# Side-chain changes in an antibody against a DUF952 protein

Target, a DUF952 domain-containing protein from Pseudomonadota: MTDETAYKILTAPQFAALQAGRFEGAPVDVADGYIHLSTAAQLDETLAKHFAGQDGLVIAAVPLAPLGEALRWEVSRGGALFPHFYGRLEMRHVSASTALSRDAQGRALLP

Starting antibody Fv: VH: QVQLVQSGAEVKKPGSSVKVSCKASGGTSILREAHWVRQAPGQGLEWMGEIDPFDGVTDYNQRFKGRVTITADESTSTAYMELSSLRSEDTAVYYCARPEKGYPGQIEAIWGQGTLVTVSS VL: DIVMTQTPLSLSVTPGQPASISCRSSQSFPEELSGKVLHWYLQKPGQSPQLLIYEASNRYSGVPDRFSGSGSGTDFTLKISRVEAEDVGVYYCMQFYDGTVTFGQGTKLEIK

The site has two main parts. One runs from target Pro27 to Tyr34 and meets heavy Arg32, heavy Phe54 and CDR-H3. The other runs from target Trp73 to Leu81 and meets CDR-H3 and the light chain, while its Arg77 pairs with acidic residues of CDR-H2.

Antibody residues are marked heavy or light and numbered sequentially along each chain. All structures and binding effects here are computed rather than measured, so they may be mistaken.

## Heavy I51Y + G102R

What happens with a tyrosine in CDR-H2 and an arginine in CDR-H3? The variant ranks far lower than the start, which is kept. Heavy Ile51 only grazes target Arg77, while heavy Gly102 forms a backbone hydrogen bond with target Asp32. A long arginine may crowd that close approach, but the variant cannot be placed reliably on the target, and either change could be responsible.

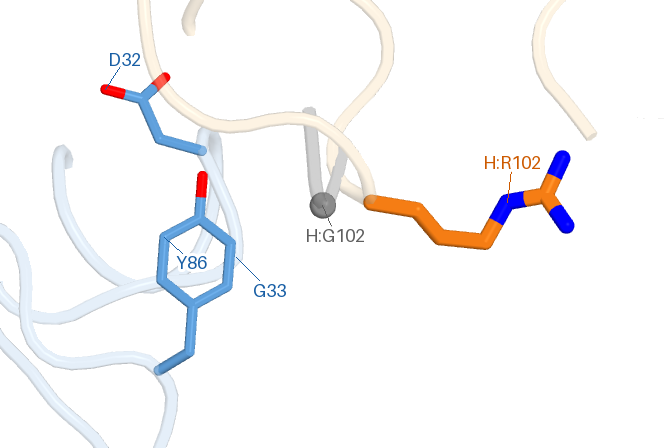
Heavy G102R laid onto the starting pose, with the old residue gray, the new one orange and target Asp32, Gly33 and Tyr86 blue. Each close-up shows one of several predicted models, with close polar atoms joined by dashes; the discussion ignores those that don't recur across predictions.

## Heavy F54S + G102Y

What if CDR-H2 gives up an aromatic ring and CDR-H3 receives one? This pair is predicted to bind more weakly, so the start stays. Heavy Phe54 rests against target Pro27, Val28 and Ala31, a nonpolar patch that a small polar serine would probably cover poorly. Tyrosine may also disturb the backbone bond of heavy Gly102. Without a dependable model of the complex, both ideas remain inferences.

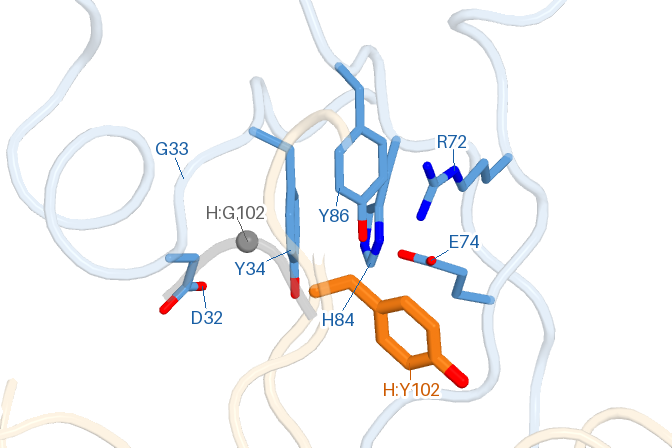
Heavy G102Y laid onto the starting pose, among target residues including Asp32, Tyr34, Glu74 and Tyr86.

## Heavy Y103D

How does aspartate compare with tyrosine in CDR-H3? It brings a large predicted loss and is dropped. Heavy Tyr103 only brushes target Asp32, Tyr34 and Tyr86, and the variant's placement is uncertain, so contacts explain little. The ring may support the loop's shape, or a new negative charge may be unwelcome near target Asp32.

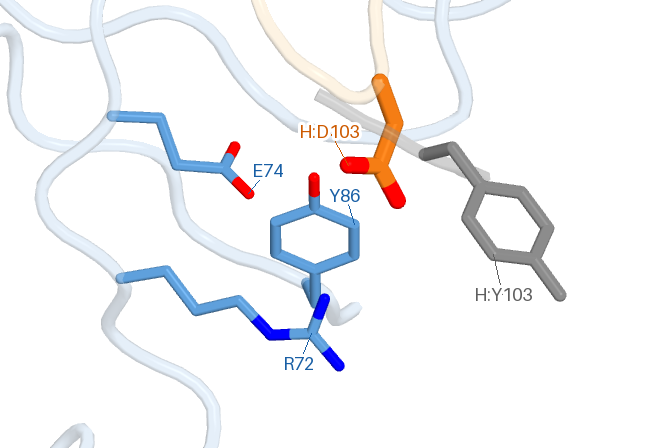
Heavy Y103D with target Arg72, Glu74 and Tyr86.

## Heavy G102N + P104L

What follows when CDR-H3 trades a glycine and a proline for asparagine and leucine? The design ranks far worse, leaving the start in place. Originally, heavy Gly102 bonds to the backbone of target Asp32 and heavy Pro104 lies against target Glu74. Glycine permits unusual backbone angles and proline restricts them, so replacing both could reshape the loop, though no trustworthy pose is available to check this.

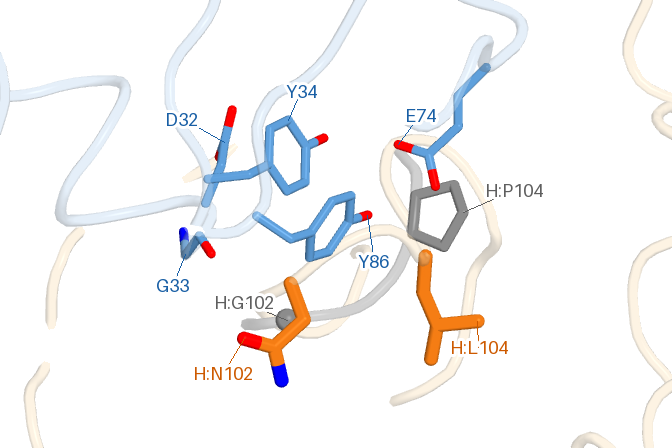
Heavy G102N + P104L laid onto the starting pose near target Asp32, Tyr34 and Glu74.

## Heavy P104I + light K36Q

And if that proline becomes isoleucine while a CDR-L1 lysine becomes glutamine? Predicted binding is much weaker, and neither change is kept. Light Lys36 donates a hydrogen bond to the backbone of target Trp73, which a shorter, neutral glutamine might not reach. Losing the heavy proline beside target Glu74 could matter too, but the new contacts are unresolved.

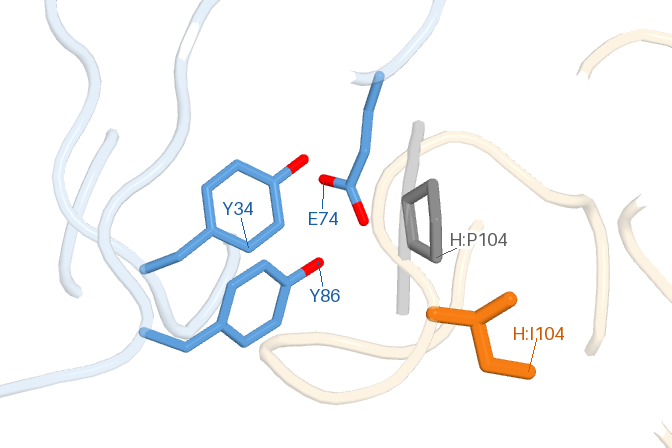
Heavy P104I laid onto the starting pose beside target Tyr34, Glu74 and Tyr86.

## Heavy G102N + light E32F

How does heavy Asn102 fare alongside a phenylalanine in CDR-L1? This variant ranks far below the start and is set aside. Light Glu32 touches target Leu81, a plausible partner for a ring, but the variant has no reliable pose. Every replacement of heavy Gly102 has accompanied a predicted loss, suggesting that glycine suits this spot, although it is never changed alone.

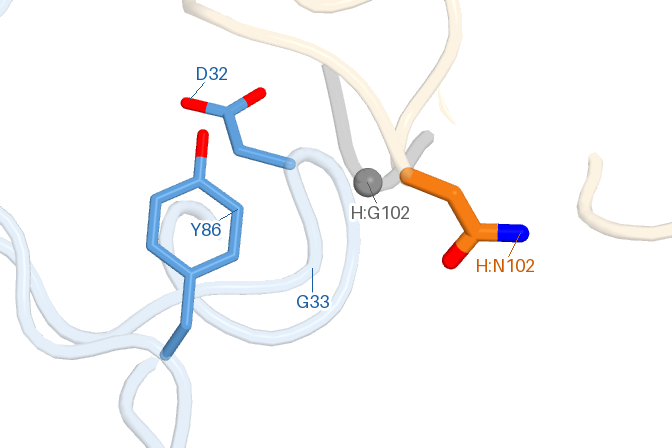
Heavy G102N laid onto the starting pose near target Asp32, Gly33 and Tyr86.

## Heavy Q106T

What does a shorter, branched side chain do in CDR-H3? The modelled interface improves, making this the best design so far. Heavy Gln106 contacts target Ser76, whereas threonine contacts both Val75 and Ser76.

The compact residue may let this stretch of target settle against the light chain. Light Val37 now meets target Val75, light Tyr97 replaces light Phe96 against target Gly79, and light Gly99 gains a backbone hydrogen bond with target Arg77. Heavy Asp55, however, loses its hydrogen bond to target His50.

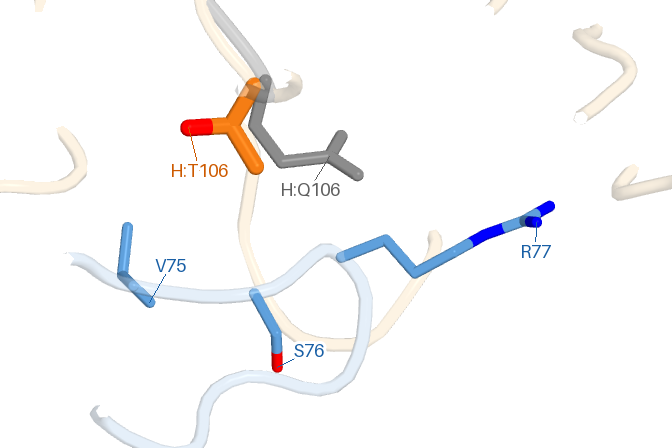
Heavy Q106T with target Val75, Ser76 and Arg77.

## Heavy E33Y + light G99Y

What comes of placing tyrosines in CDR-H1 and CDR-L3? The result is a predicted gain, and both are carried forward. Heavy Glu33 has no stable target partner, whereas its replacement lies against target Arg77. Light Tyr99 keeps the backbone bond to that arginine and adds packing against it and target Gly78.

Aromatic rings suit arginine's flat, charged end, which may outweigh the lost hydrogen bond between heavy Arg32 and target Tyr34. Neither tyrosine can be credited separately.

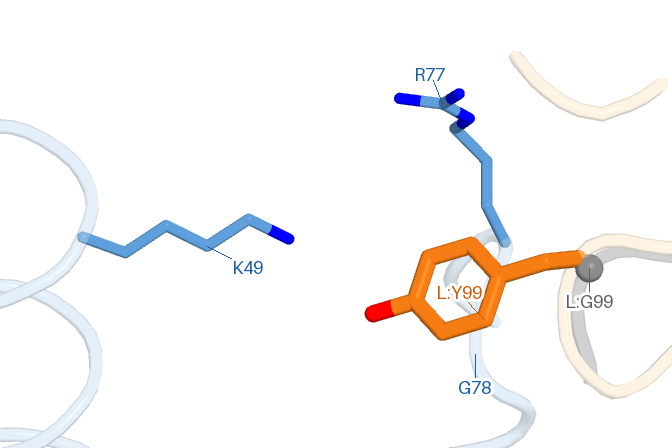
Light G99Y with target Lys49, Arg77 and Gly78.

## Heavy D52G + light Y99I

Suppose a CDR-H2 aspartate becomes glycine and the new light tyrosine becomes isoleucine? The modelled interface deteriorates sharply, and both changes are discarded. Light Ile99 retains the backbone bond but loses the packing on target Arg77 and Gly78. Light Asp98 also loses a backbone bond to that arginine, while heavy Val57 gains one.

Heavy position 52 only skims target Arg77 before and after, yet glycine removes a nearby negative charge and may loosen the loop. The missing ring is therefore only one possible cause.

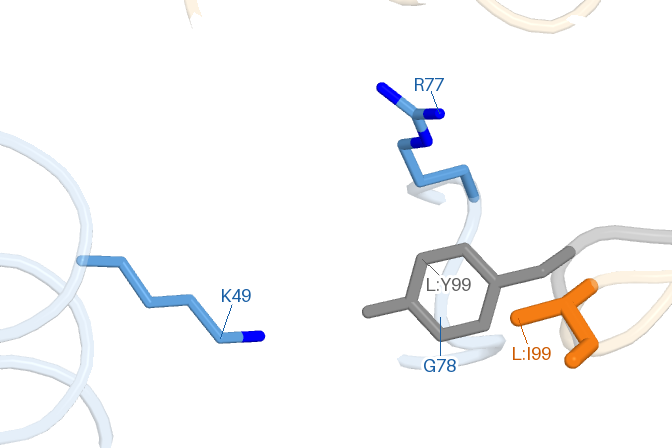
Light Y99I with target Lys49, Arg77 and Gly78.

## Heavy E50L + light L33Y

How do leucine in CDR-H2 and tyrosine in CDR-L1 perform together? They rank lower than the best design so far, which stands. Light Tyr33 extends leucine's contact with target Leu81 to Gly79 and Ala80, and heavy Val57 comes against target Arg77. But heavy Leu50 cannot form glutamate's salt bridge to that arginine, and the bridge from heavy Asp59 and backbone bond from light Asp98 disappear too. The lost charge pairing probably costs more than the added packing returns.

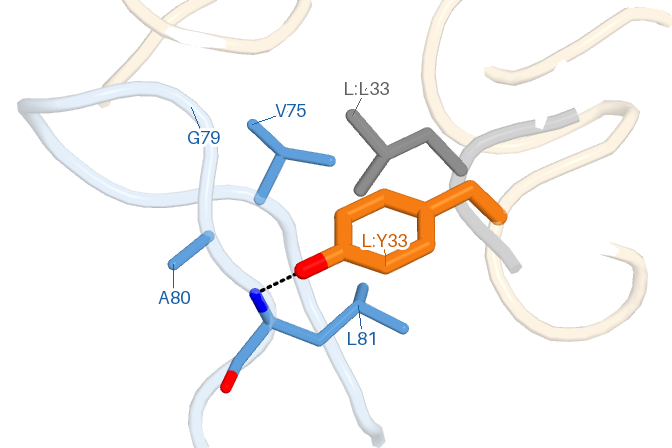
Light L33Y with target Val75, Gly79, Ala80 and Leu81.

## Heavy V57D + light L33I

What about an extra acid in CDR-H2, with isoleucine in CDR-L1? This variant is predicted to bind more tightly and becomes the best design so far. Its contacts do not show why: heavy position 57 has no steady partner in either model, and light Ile33 touches target Leu81 as leucine does. More negative charge near target Arg77 is one possibility.

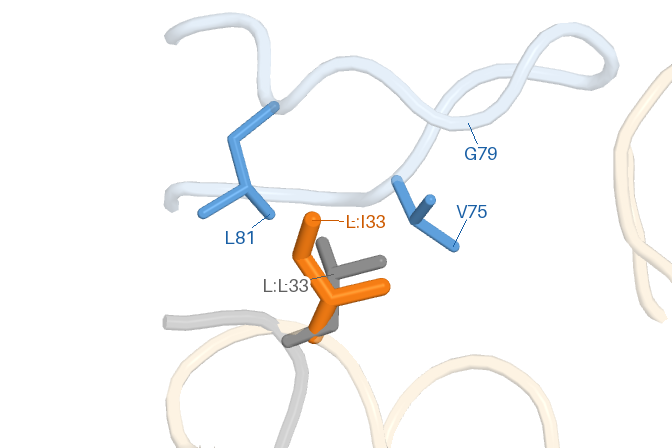
Light L33I with target Val75, Gly79 and Leu81.

## Heavy A34I + E108I

Do isoleucines in CDR-H1 and CDR-H3 alter the prediction? The design ranks higher, and both are retained. Neither position holds a steady target contact before or after, so the effect may come through loop positioning. Heavy Ser29 gains packing on target Val30 and Ala31, and heavy Ile30 on target Pro27. Meanwhile, heavy Phe54 loses contact with target Pro27 and Ala31, and heavy Arg32 stops packing against target Asp32.

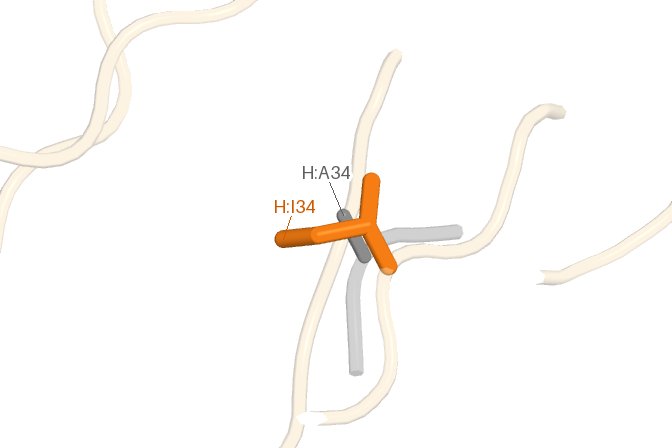
Heavy A34I, with no target residue close enough to draw.

## Heavy K101R + light Y97F

What is the effect of conservative swaps in CDR-H3 and CDR-L3? The ranking is essentially unchanged, so neither is adopted. Heavy Arg101 keeps lysine's hydrogen bond to the backbone of target Val30 and adds contact with target Asp32. Light Phe97 meets target Gly79 as tyrosine does, and light Val37 picks up target Val75.

These additions may be offset by losing links present in the best design so far: heavy Asp55 to target His50, and a salt bridge from heavy Asp57 to target Arg77.

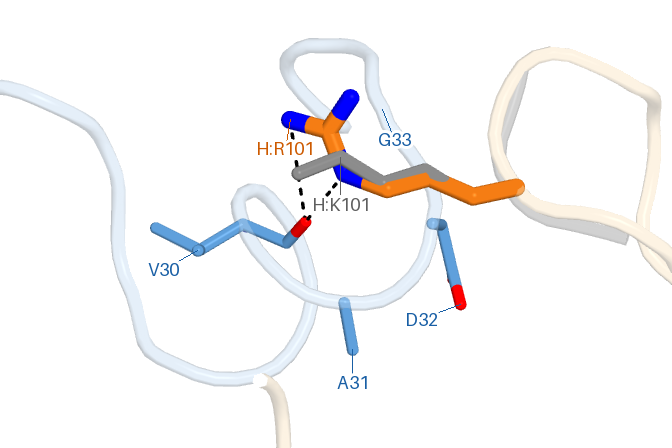
Heavy K101R with target Val30, Ala31, Asp32 and Gly33.

## Heavy Y103F + T106I

What if CDR-H3 becomes less polar? Predicted binding stays about level, and the best design so far is kept. Heavy Phe103 makes the same glancing contacts as tyrosine, which, given the aspartate result, suggests that the ring matters more than its hydroxyl. Heavy Ile106 touches target Val75 and Arg77, where threonine touches Ser76 and Arg77. The links from heavy Asp55 and Asp57 again drop out.

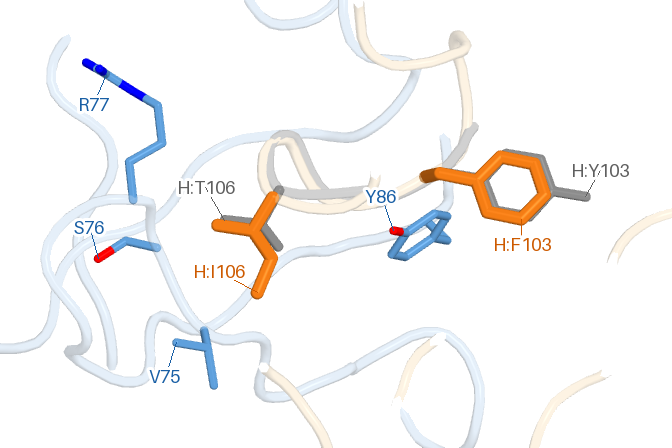
Heavy Y103F + T106I with target Val75, Ser76, Arg77 and Tyr86.

## Heavy Y33W

How does a larger ring behave in CDR-H1? It ranks about the same, so tyrosine stays. Both rings lie against target Arg77, suggesting that either offers enough aromatic surface. Light Val37 gains contact with target Val75, while heavy Asp55 loses its bond to target His50.

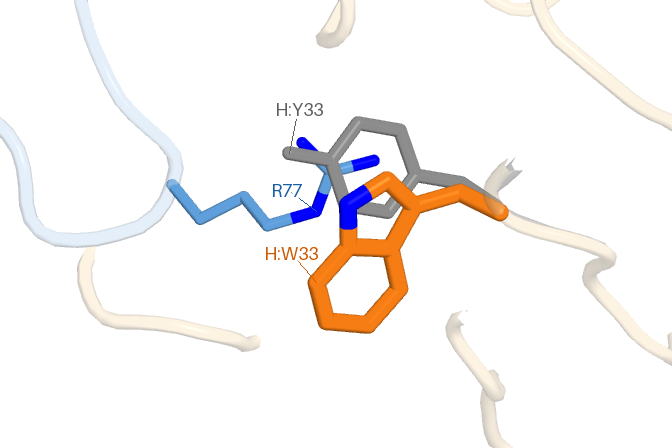
Heavy Y33W with target Arg77.

## The best design and what the target favors

The best design overall ranks far higher than the start and has a confidently modelled interface. It carries heavy E33Y + A34I + V57D + Q106T + E108I and light L33I + G99Y.

Final sequence: VH: QVQLVQSGAEVKKPGSSVKVSCKASGGTSILRYIHWVRQAPGQGLEWMGEIDPFDGDTDYNQRFKGRVTITADESTSTAYMELSSLRSEDTAVYYCARPEKGYPGTIIAIWGQGTLVTVSS VL: DIVMTQTPLSLSVTPGQPASISCRSSQSFPEEISGKVLHWYLQKPGQSPQLLIYEASNRYSGVPDRFSGSGSGTDFTLKISRVEAEDVGVYYCMQFYDYTVTFGQGTKLEIK

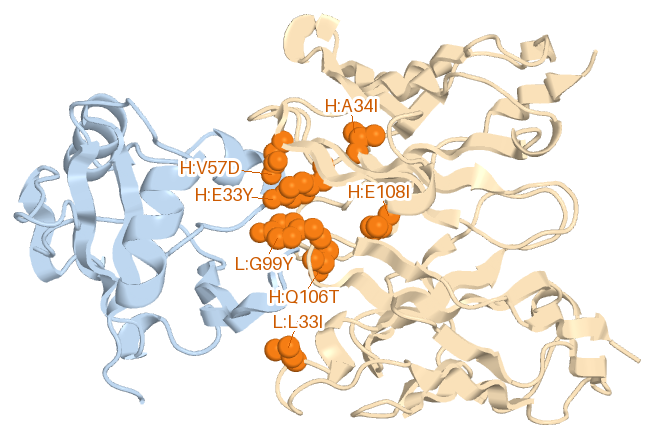
The final complex, with the target pale blue, the antibody pale orange and side chains that differ from the start as orange spheres.

The predictions favor surrounding target Arg77 with acids at heavy 50, 57 and 59 and aromatic rings at heavy 33, light 96 and light 99. Light Tyr99 also hydrogen-bonds to target Lys49. Nearby, they favor a branched residue at heavy 106, an aliphatic one at light 33 against target Leu81, and light Lys36 reaching the backbone of target Trp73.

Across the site, nonpolar heavy Ile30 and Phe54 cover the patch at target Pro27 and Val28, heavy Arg32 pairs with target Asp32, and a long basic residue at heavy 101 reaches the backbone of target Val30. Isoleucines at heavy 34 and 108 are favored as a pair, probably for indirect support.

In CDR-H3, the predictions favor keeping heavy Gly102, an aromatic ring at 103 and Pro104. They argue against aspartate at heavy 103 and, on the evidence of paired changes only, against replacing that glycine or proline or stripping acids and rings from around target Arg77.